Antibody Fv design against a HEPN domain-containing protein

The target was a HEPN domain-containing protein from Chitinophagaceae.

Target sequence: MKDDERNYVEQWLEKAANDLLAARLILDHQPIILDISCFHCQQAVEKYLKTFLIFHKKDFPKTHNIDLLLKNCSTINDRFKEVDVKNLEDFAVRGRYPHDFLLPSVEEAEEFYQITLEIKELVIMEIKGRS

Starting Fv, numbered sequentially along each chain: VH: QVQLQESGPGLVKPSETLSLTCSISGVSLSRSRLSWIRQSPGKGLEWIGYIFGKRITAYNPSLKSRLTISVDTSKNQFSLKITSVTAADTAVYYCASTNDEDPDYFEYWGQGTPVTVSS VL: EIVLTQSPATLSVSPGGRASLSCRASQSIENDLSWYQQKPGQAPRLVIYGASNRATDISPRFSGSRSGTDFNLTISRMQSGDFAVYFCQQSFQIPVTFGQGTKLEIK

Predicted starting complex, target first:
Amino acid sequence: MKDDERNYVEQWLEKAANDLLAARLILDHQPIILDISCFHCQQAVEKYLKTFLIFHKKDFPKTHNIDLLLKNCSTINDRFKEVDVKNLEDFAVRGRYPHDFLLPSVEEAEEFYQITLEIKELVIMEIKGRS
Amino acid sequence: QVQLQESGPGLVKPSETLSLTCSISGVSLSRSRLSWIRQSPGKGLEWIGYIFGKRITAYNPSLKSRLTISVDTSKNQFSLKITSVTAADTAVYYCASTNDEDPDYFEYWGQGTPVTVSS
Amino acid sequence: EIVLTQSPATLSVSPGGRASLSCRASQSIENDLSWYQQKPGQAPRLVIYGASNRATDISPRFSGSRSGTDFNLTISRMQSGDFAVYFCQQSFQIPVTFGQGTKLEIK
């Protein structure tokens, strides 16, 4: 991988890590806005999956749909089928309408955070040649 | 303080399953890489594998077909199973971890538990 | 598989002296190299990570360095507790691998 391509991948990883940090901070300190924590989990998963596709020089749809991104990633490495993202898609930008969902419990938000960490792990394993 | 402690039988018969447990405190089981490493006089230190979160595993290819690493978050434990053991599996077994999400190293170690494979 | 070759196998140093231990990687591993100290009957103890960063509570007498695929651990002003076996380790690729060890003994 050339240096400018590696830098681009690293920039995407940094953006994903910022969302992951935001999700963690809200879980630790502001448990009354856990829907926003889960939004950041969704954003982090989206960015990690896009990073995986960029690393493999694959096109992806311009989308917030992590189920579609997961399907695309699974065609390259079927270990992505091992992680069930459940209803994390519901926390995409459009899913923030007030009448569309209940506020997640701490347990649910922690589970989405865990799912996000597992997606990150799979992506980092691939980028570092650990798969 | 982080503490890791291996437990399990010290003697296993050939062809049977080696089964070990590591009890952990002071580290999040769901947010750390939890690793098994073994050491023998002839082969030195050998990485066995890790589990990250509840289900993401990585195994040494030389052992992969015989390995299972799993976690039990309700007991703060993770485990190692190696099937079809031979004398080559005789070693001191360590569990290890770090507090970092992305550990390139093993910061915390258990004290080690010797396992002998013998008739 | 990435092979880590340590040299020398045994190094004799007088108390108060300086030890230099070598670890060579069979391919580039960037800075993903760690050093461990192990005394008889004990688990390994992390000394250096990321090629040059000291682990928690490790004396500044320990330092790590890298030149390409060659890594060194240097211990200055050797004390009785520093005589042990030292291992290098890489996590750049799976399988994670260790060097065969260097025994650092009293001269």

All structures and outcomes described here were predicted by modelling, and none was tested experimentally.

In round 1, the VL S91N variant was predicted to bind about as tightly as the starting design, which remained the reference. VL Ser91, in CDR-L3, had formed a backbone hydrogen bond with the target's Arg130, whereas asparagine made no steady contact. That bond apparently contributed little.

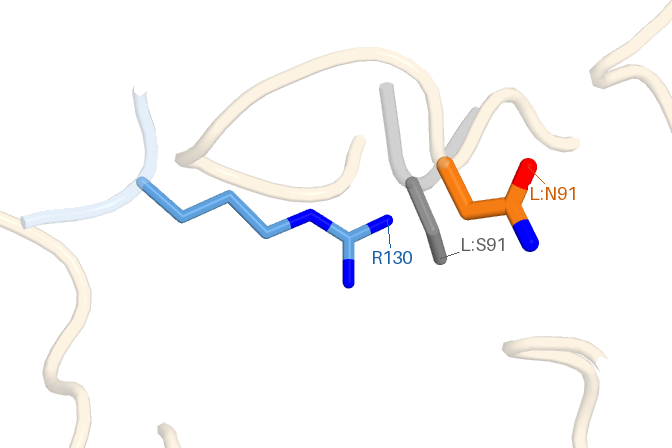
VL S91N near Arg130, with the old side chain in gray, the new one in orange and target residues in blue. These views use one predicted model apiece and draw its polar contacts as dashes; the text counts only contacts that most of the models share.

In round 2, VH K54R was predicted to stabilize the complex, and it became the reference. VH Lys54, in CDR-H2, had made only a backbone hydrogen bond to the target's Glu118. Arginine kept this and added salt bridges to Glu111 and Glu118, although VH Arg55 stopped packing against Glu118. The long side chain and broad guanidinium group probably helped it span these acidic residues on the target helix.

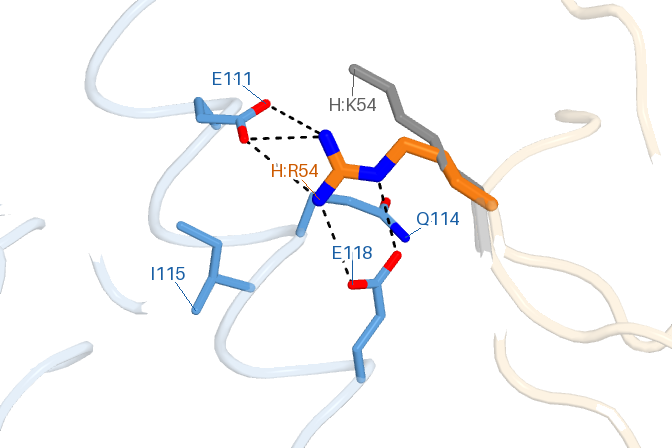
VH K54R with target residues Glu111, Gln114, Ile115 and Glu118.

Round 3 modelled VH Y50R/VL F92H, which looked like a step down. VH Tyr50 exchanged its hydrogen bond to the target's Glu121 for an arginine salt bridge, while VL His92, like the phenylalanine before it, only grazed the target's C-terminal end. VH Asp104 and VL Ser91 lost their bonds to Arg130. A new charge pair thus did not ensure a gain, although neither replacement could be blamed individually.

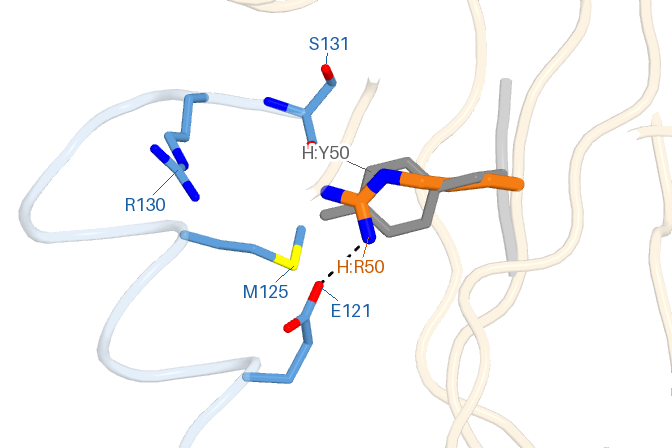
VH Y50R with target residues Glu121, Met125, Arg130 and Ser131.

In round 4, the VH R54L/R55N variant was expected to bind less tightly than the reference. The arginines had formed salt bridges with the target's Glu118 and, from position 54, Glu111. Leucine and asparagine only brushed Glu118, and the backbone hydrogen bond also disappeared. Removing positive charge opposite an acidic surface was the likely cause.

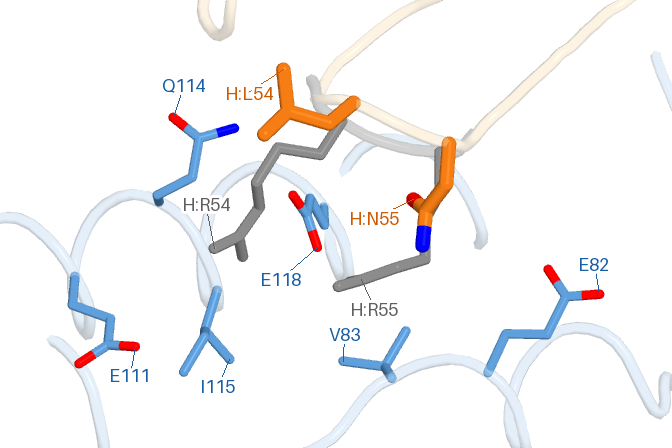
VH R54L/R55N with target residues including Glu82, Glu111 and Glu118.

In round 5, VH R33Y/R55V destabilized the modelled complex. At VH position 33, in CDR-H1, a salt bridge to the target's Glu121 gave way to a hydrogen bond and packing. VH Val55 rested against Glu82 instead of pairing with Glu118. Neutral contacts seemed a poor substitute for the charged ones, though the two effects were not separated.

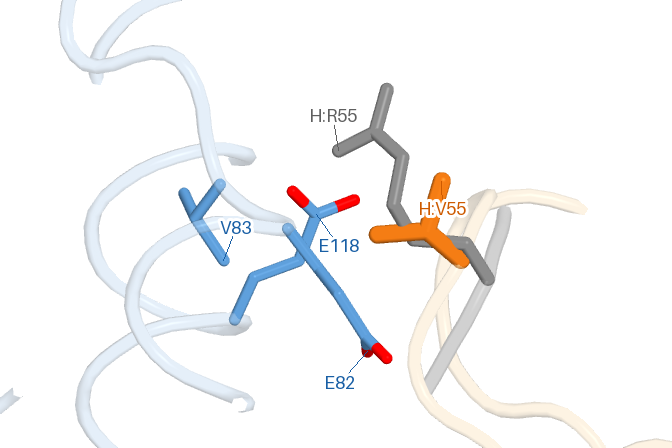
VH R55V with target residues Glu82, Val83 and Glu118.

Round 6 examined VL E30R in silico and found little difference, so the reference stood. VL Glu30, in CDR-L1, had no steady contact. Arginine formed a salt bridge with the target's Glu10 but also approached Arg6, so attraction and repulsion may have cancelled.

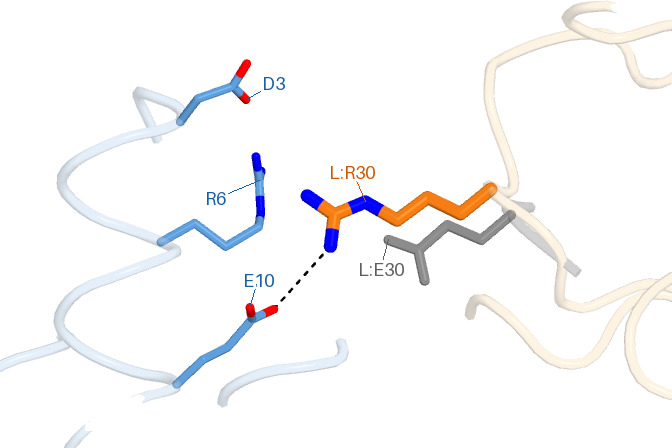
VL E30R with target residues Asp3, Arg6 and Glu10.

In round 7, the VH R55K/VL I94Y variant was predicted to bind about as well as the reference and was not retained. VH Lys55 hydrogen-bonded to the backbone of the target's Glu82, giving up the salt bridge to Glu118. In CDR-L3, VL Ile94 had packed against Arg130, whereas tyrosine lay against Met125 and Lys128. VH Ala58 also reached Met125, VL Ser91 switched from Arg130 to Lys128, and VH Asp104 lost its salt bridge to Arg130. Gains and losses apparently balanced.

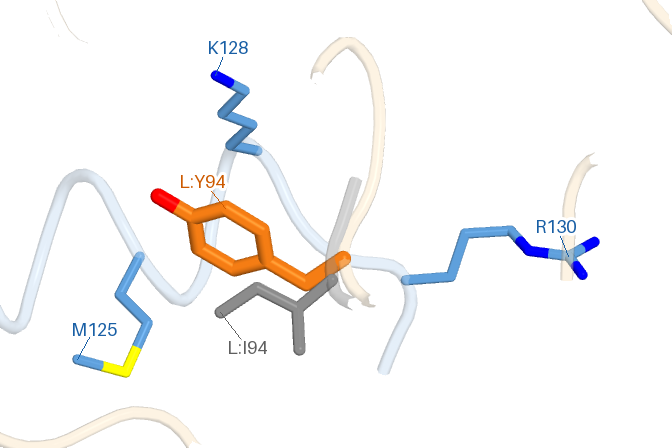
VL I94Y with target residues Met125, Lys128 and Arg130.

In round 8, VH R54K/I56V left the computed stability essentially unchanged, and the reference was kept. VH Lys54 lacked arginine's salt bridge to the target's Glu118, but retained the backbone hydrogen bond and, unlike in the starting design, paired with Glu111. VH Val56 packed against Glu118, Glu121 and Leu122 as isoleucine had, and VH Phe52 gained contact with Glu118. Lysine could therefore serve in this setting, perhaps because it now reached Glu111.

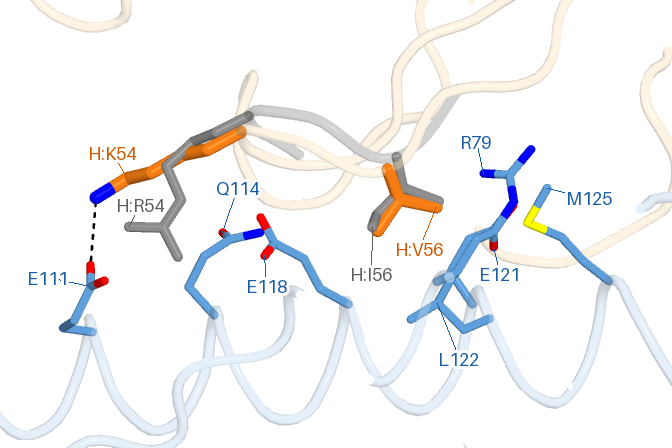
VH R54K/I56V with target residues including Glu111, Glu118, Glu121 and Leu122.

Round 9 modelled VH T57R/D102Y, which appeared to be a setback. VH Arg57 preserved threonine's backbone hydrogen bond to the target's Arg79, and position 102, in CDR-H3, made no steady contact before or after. Nearby, VH Arg55 regained packing against Glu118, but VH Arg54 lost its salt bridge to it. Since round 8 had tolerated that loss, the contacts did not fully explain the decline.

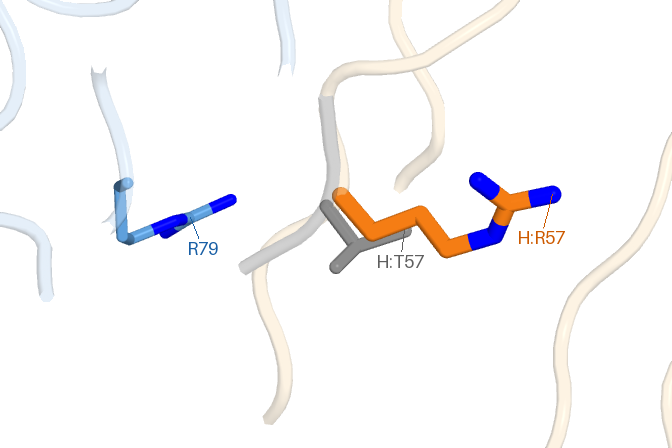
VH T57R with target residue Arg79.

In round 10, the VH R33N/R54N variant was predicted to bind far less tightly than the reference. The arginines had engaged the target's Glu121, Glu111 and Glu118, but the variant could not be placed on the target with confidence. Short, neutral asparagines presumably could not replace this charge pairing.

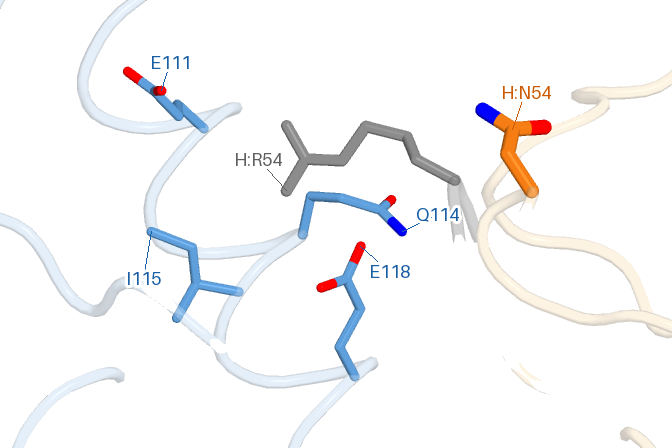
VH R54N with target residues Glu111, Gln114, Ile115 and Glu118.

In round 11, VH F52N/R55H was computed to destabilize the complex severely. VH Phe52 had packed against the target's Leu117 and Glu121, and VH Arg55 had paired with Glu118. No reliable binding arrangement emerged for the variant. Because round 7 had tolerated losing the salt bridge at position 55, removal of the aromatic ring was the stronger suspect, although it was never tried alone.

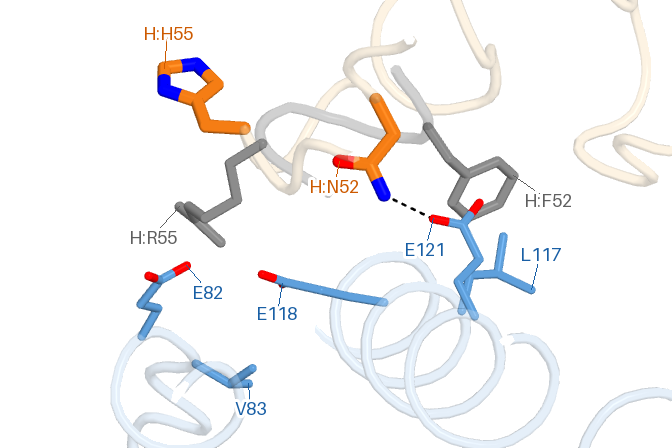
VH F52N/R55H with target residues including Leu117, Glu118 and Glu121.

Round 12 assessed VH R31H in silico, and it looked like a downgrade. VH Arg31, in CDR-H1, had packed against the target's Leu117 while lying close to the like-charged Arg24. Histidine removed that apparent repulsion and packed against both Tyr113 and Leu117. These contacts did not account for the result.

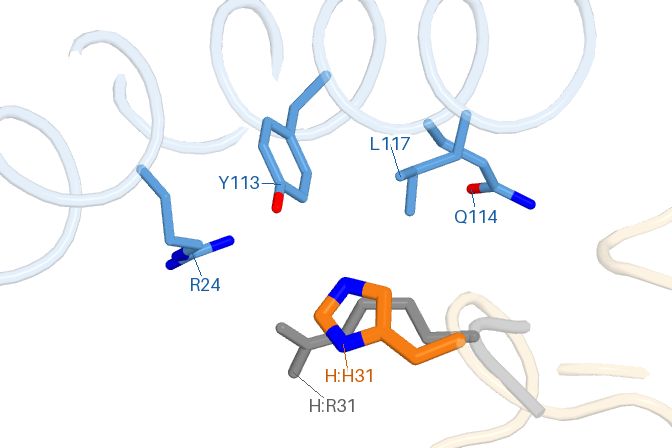
VH R31H with target residues Arg24, Tyr113, Gln114 and Leu117.

In round 13, the VH S30L/VL I94Y variant was predicted to bind more tightly and became the reference. VH Leu30 lost serine's side-chain hydrogen bond to the target's Gln114 but kept the backbone one, and neighboring VH Arg31 gained a salt bridge to Glu110 and a hydrogen bond to Gln114. VL Tyr94 packed against Met125, where isoleucine had touched Arg130. The salt bridges from VH Arg55 to Glu118 and from VH Asp104 to Arg130 were lost. Better placement of VH Arg31 and aromatic packing on methionine may have outweighed these losses. VL I94Y had also been part of the neutral round 7, but with a different partner, so credit belonged to the pair.

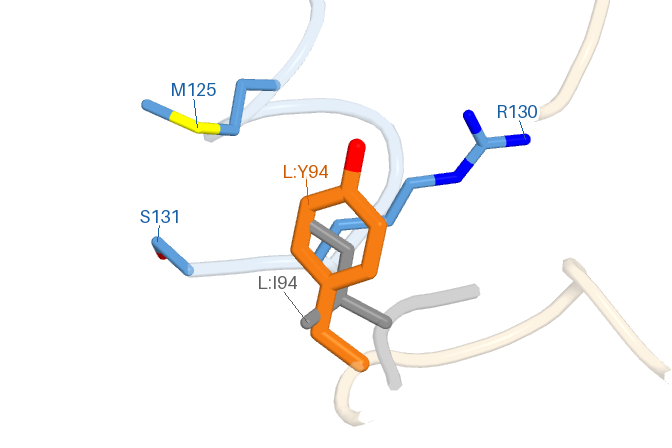
VL I94Y with target residues Met125, Arg130 and Ser131.

In round 14, VH L30F/VL Y94D was predicted to destabilize the complex relative to the new reference. VH Phe30 kept the backbone hydrogen bond to the target's Gln114, but VH Arg31 lost its bonds to Glu110 and Gln114. VL Asp94 lay against Gly129 and Arg130 instead of Met125. VH Tyr50 and VH Lys64 gained hydrogen bonds to Arg130 and the Ser131 backbone, respectively, while VH Arg33 came close to the like-charged Arg130. Contacts with the target's tail seemingly could not make up for those lost along the helix.

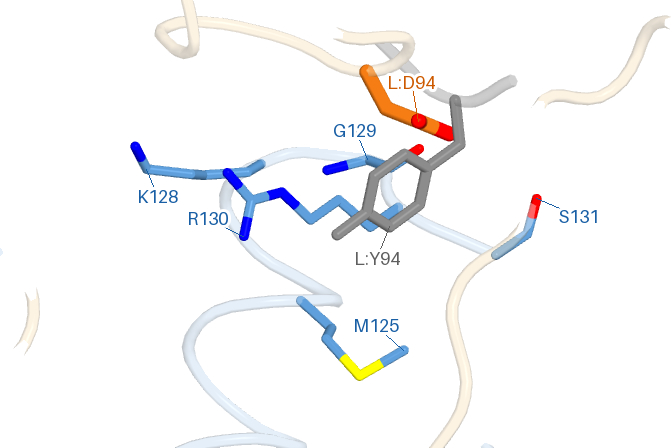
VL Y94D with target residues including Met125, Gly129 and Arg130.

The best design overall came from round 13 and carried VH S30L/K54R and VL I94Y. It was predicted to bind far better than the starting Fv, with moderate confidence in the modelled interface.

Final Fv: VH: QVQLQESGPGLVKPSETLSLTCSISGVSLLRSRLSWIRQSPGKGLEWIGYIFGRRITAYNPSLKSRLTISVDTSKNQFSLKITSVTAADTAVYYCASTNDEDPDYFEYWGQGTPVTVSS VL: EIVLTQSPATLSVSPGGRASLSCRASQSIENDLSWYQQKPGQAPRLVIYGASNRATDISPRFSGSRSGTDFNLTISRMQSGDFAVYFCQQSFQYPVTFGQGTKLEIK

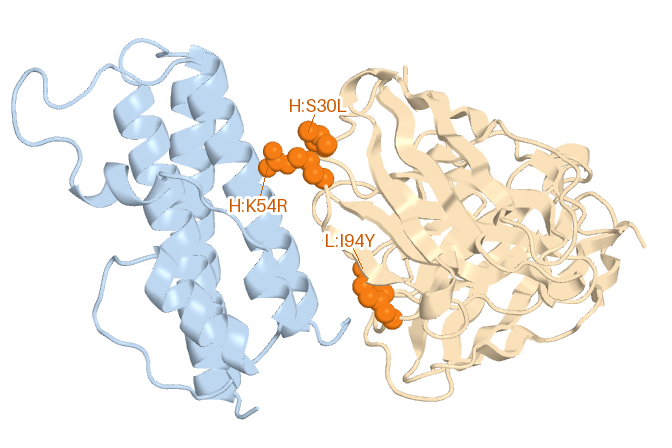
The final complex, with the target in pale blue, the binder in pale orange and side chains differing from the start as orange spheres.

The predictions favored a binder that followed the target's acidic helical face from Glu110 to Met125, mainly through CDR-H1 and CDR-H2. Long, positive side chains suited its glutamates: VH Arg31 at Glu110, VH Arg54 at Glu111 and Glu118, and VH Arg33 at Glu121, which also accepted a hydrogen bond from VH Tyr50. Aromatic or aliphatic side chains suited the surface between them, with VH Phe52 at Leu117, VH Ile56 (or valine) at Leu122, and VL Tyr94 and VH Ala58 at Met125. VH Leu30 and VH Thr57 supplied backbone hydrogen bonds to the target's Gln114 and Arg79.

The models disfavored variants that put neutral residues in place of the arginines at VH positions 31, 33 and 54, or small polar ones in place of VH Phe52 and VL Tyr94, although most of this evidence came from paired replacements. They gave no reason to add positive charge indiscriminately, or to pursue the target's Arg130 at the expense of the helix.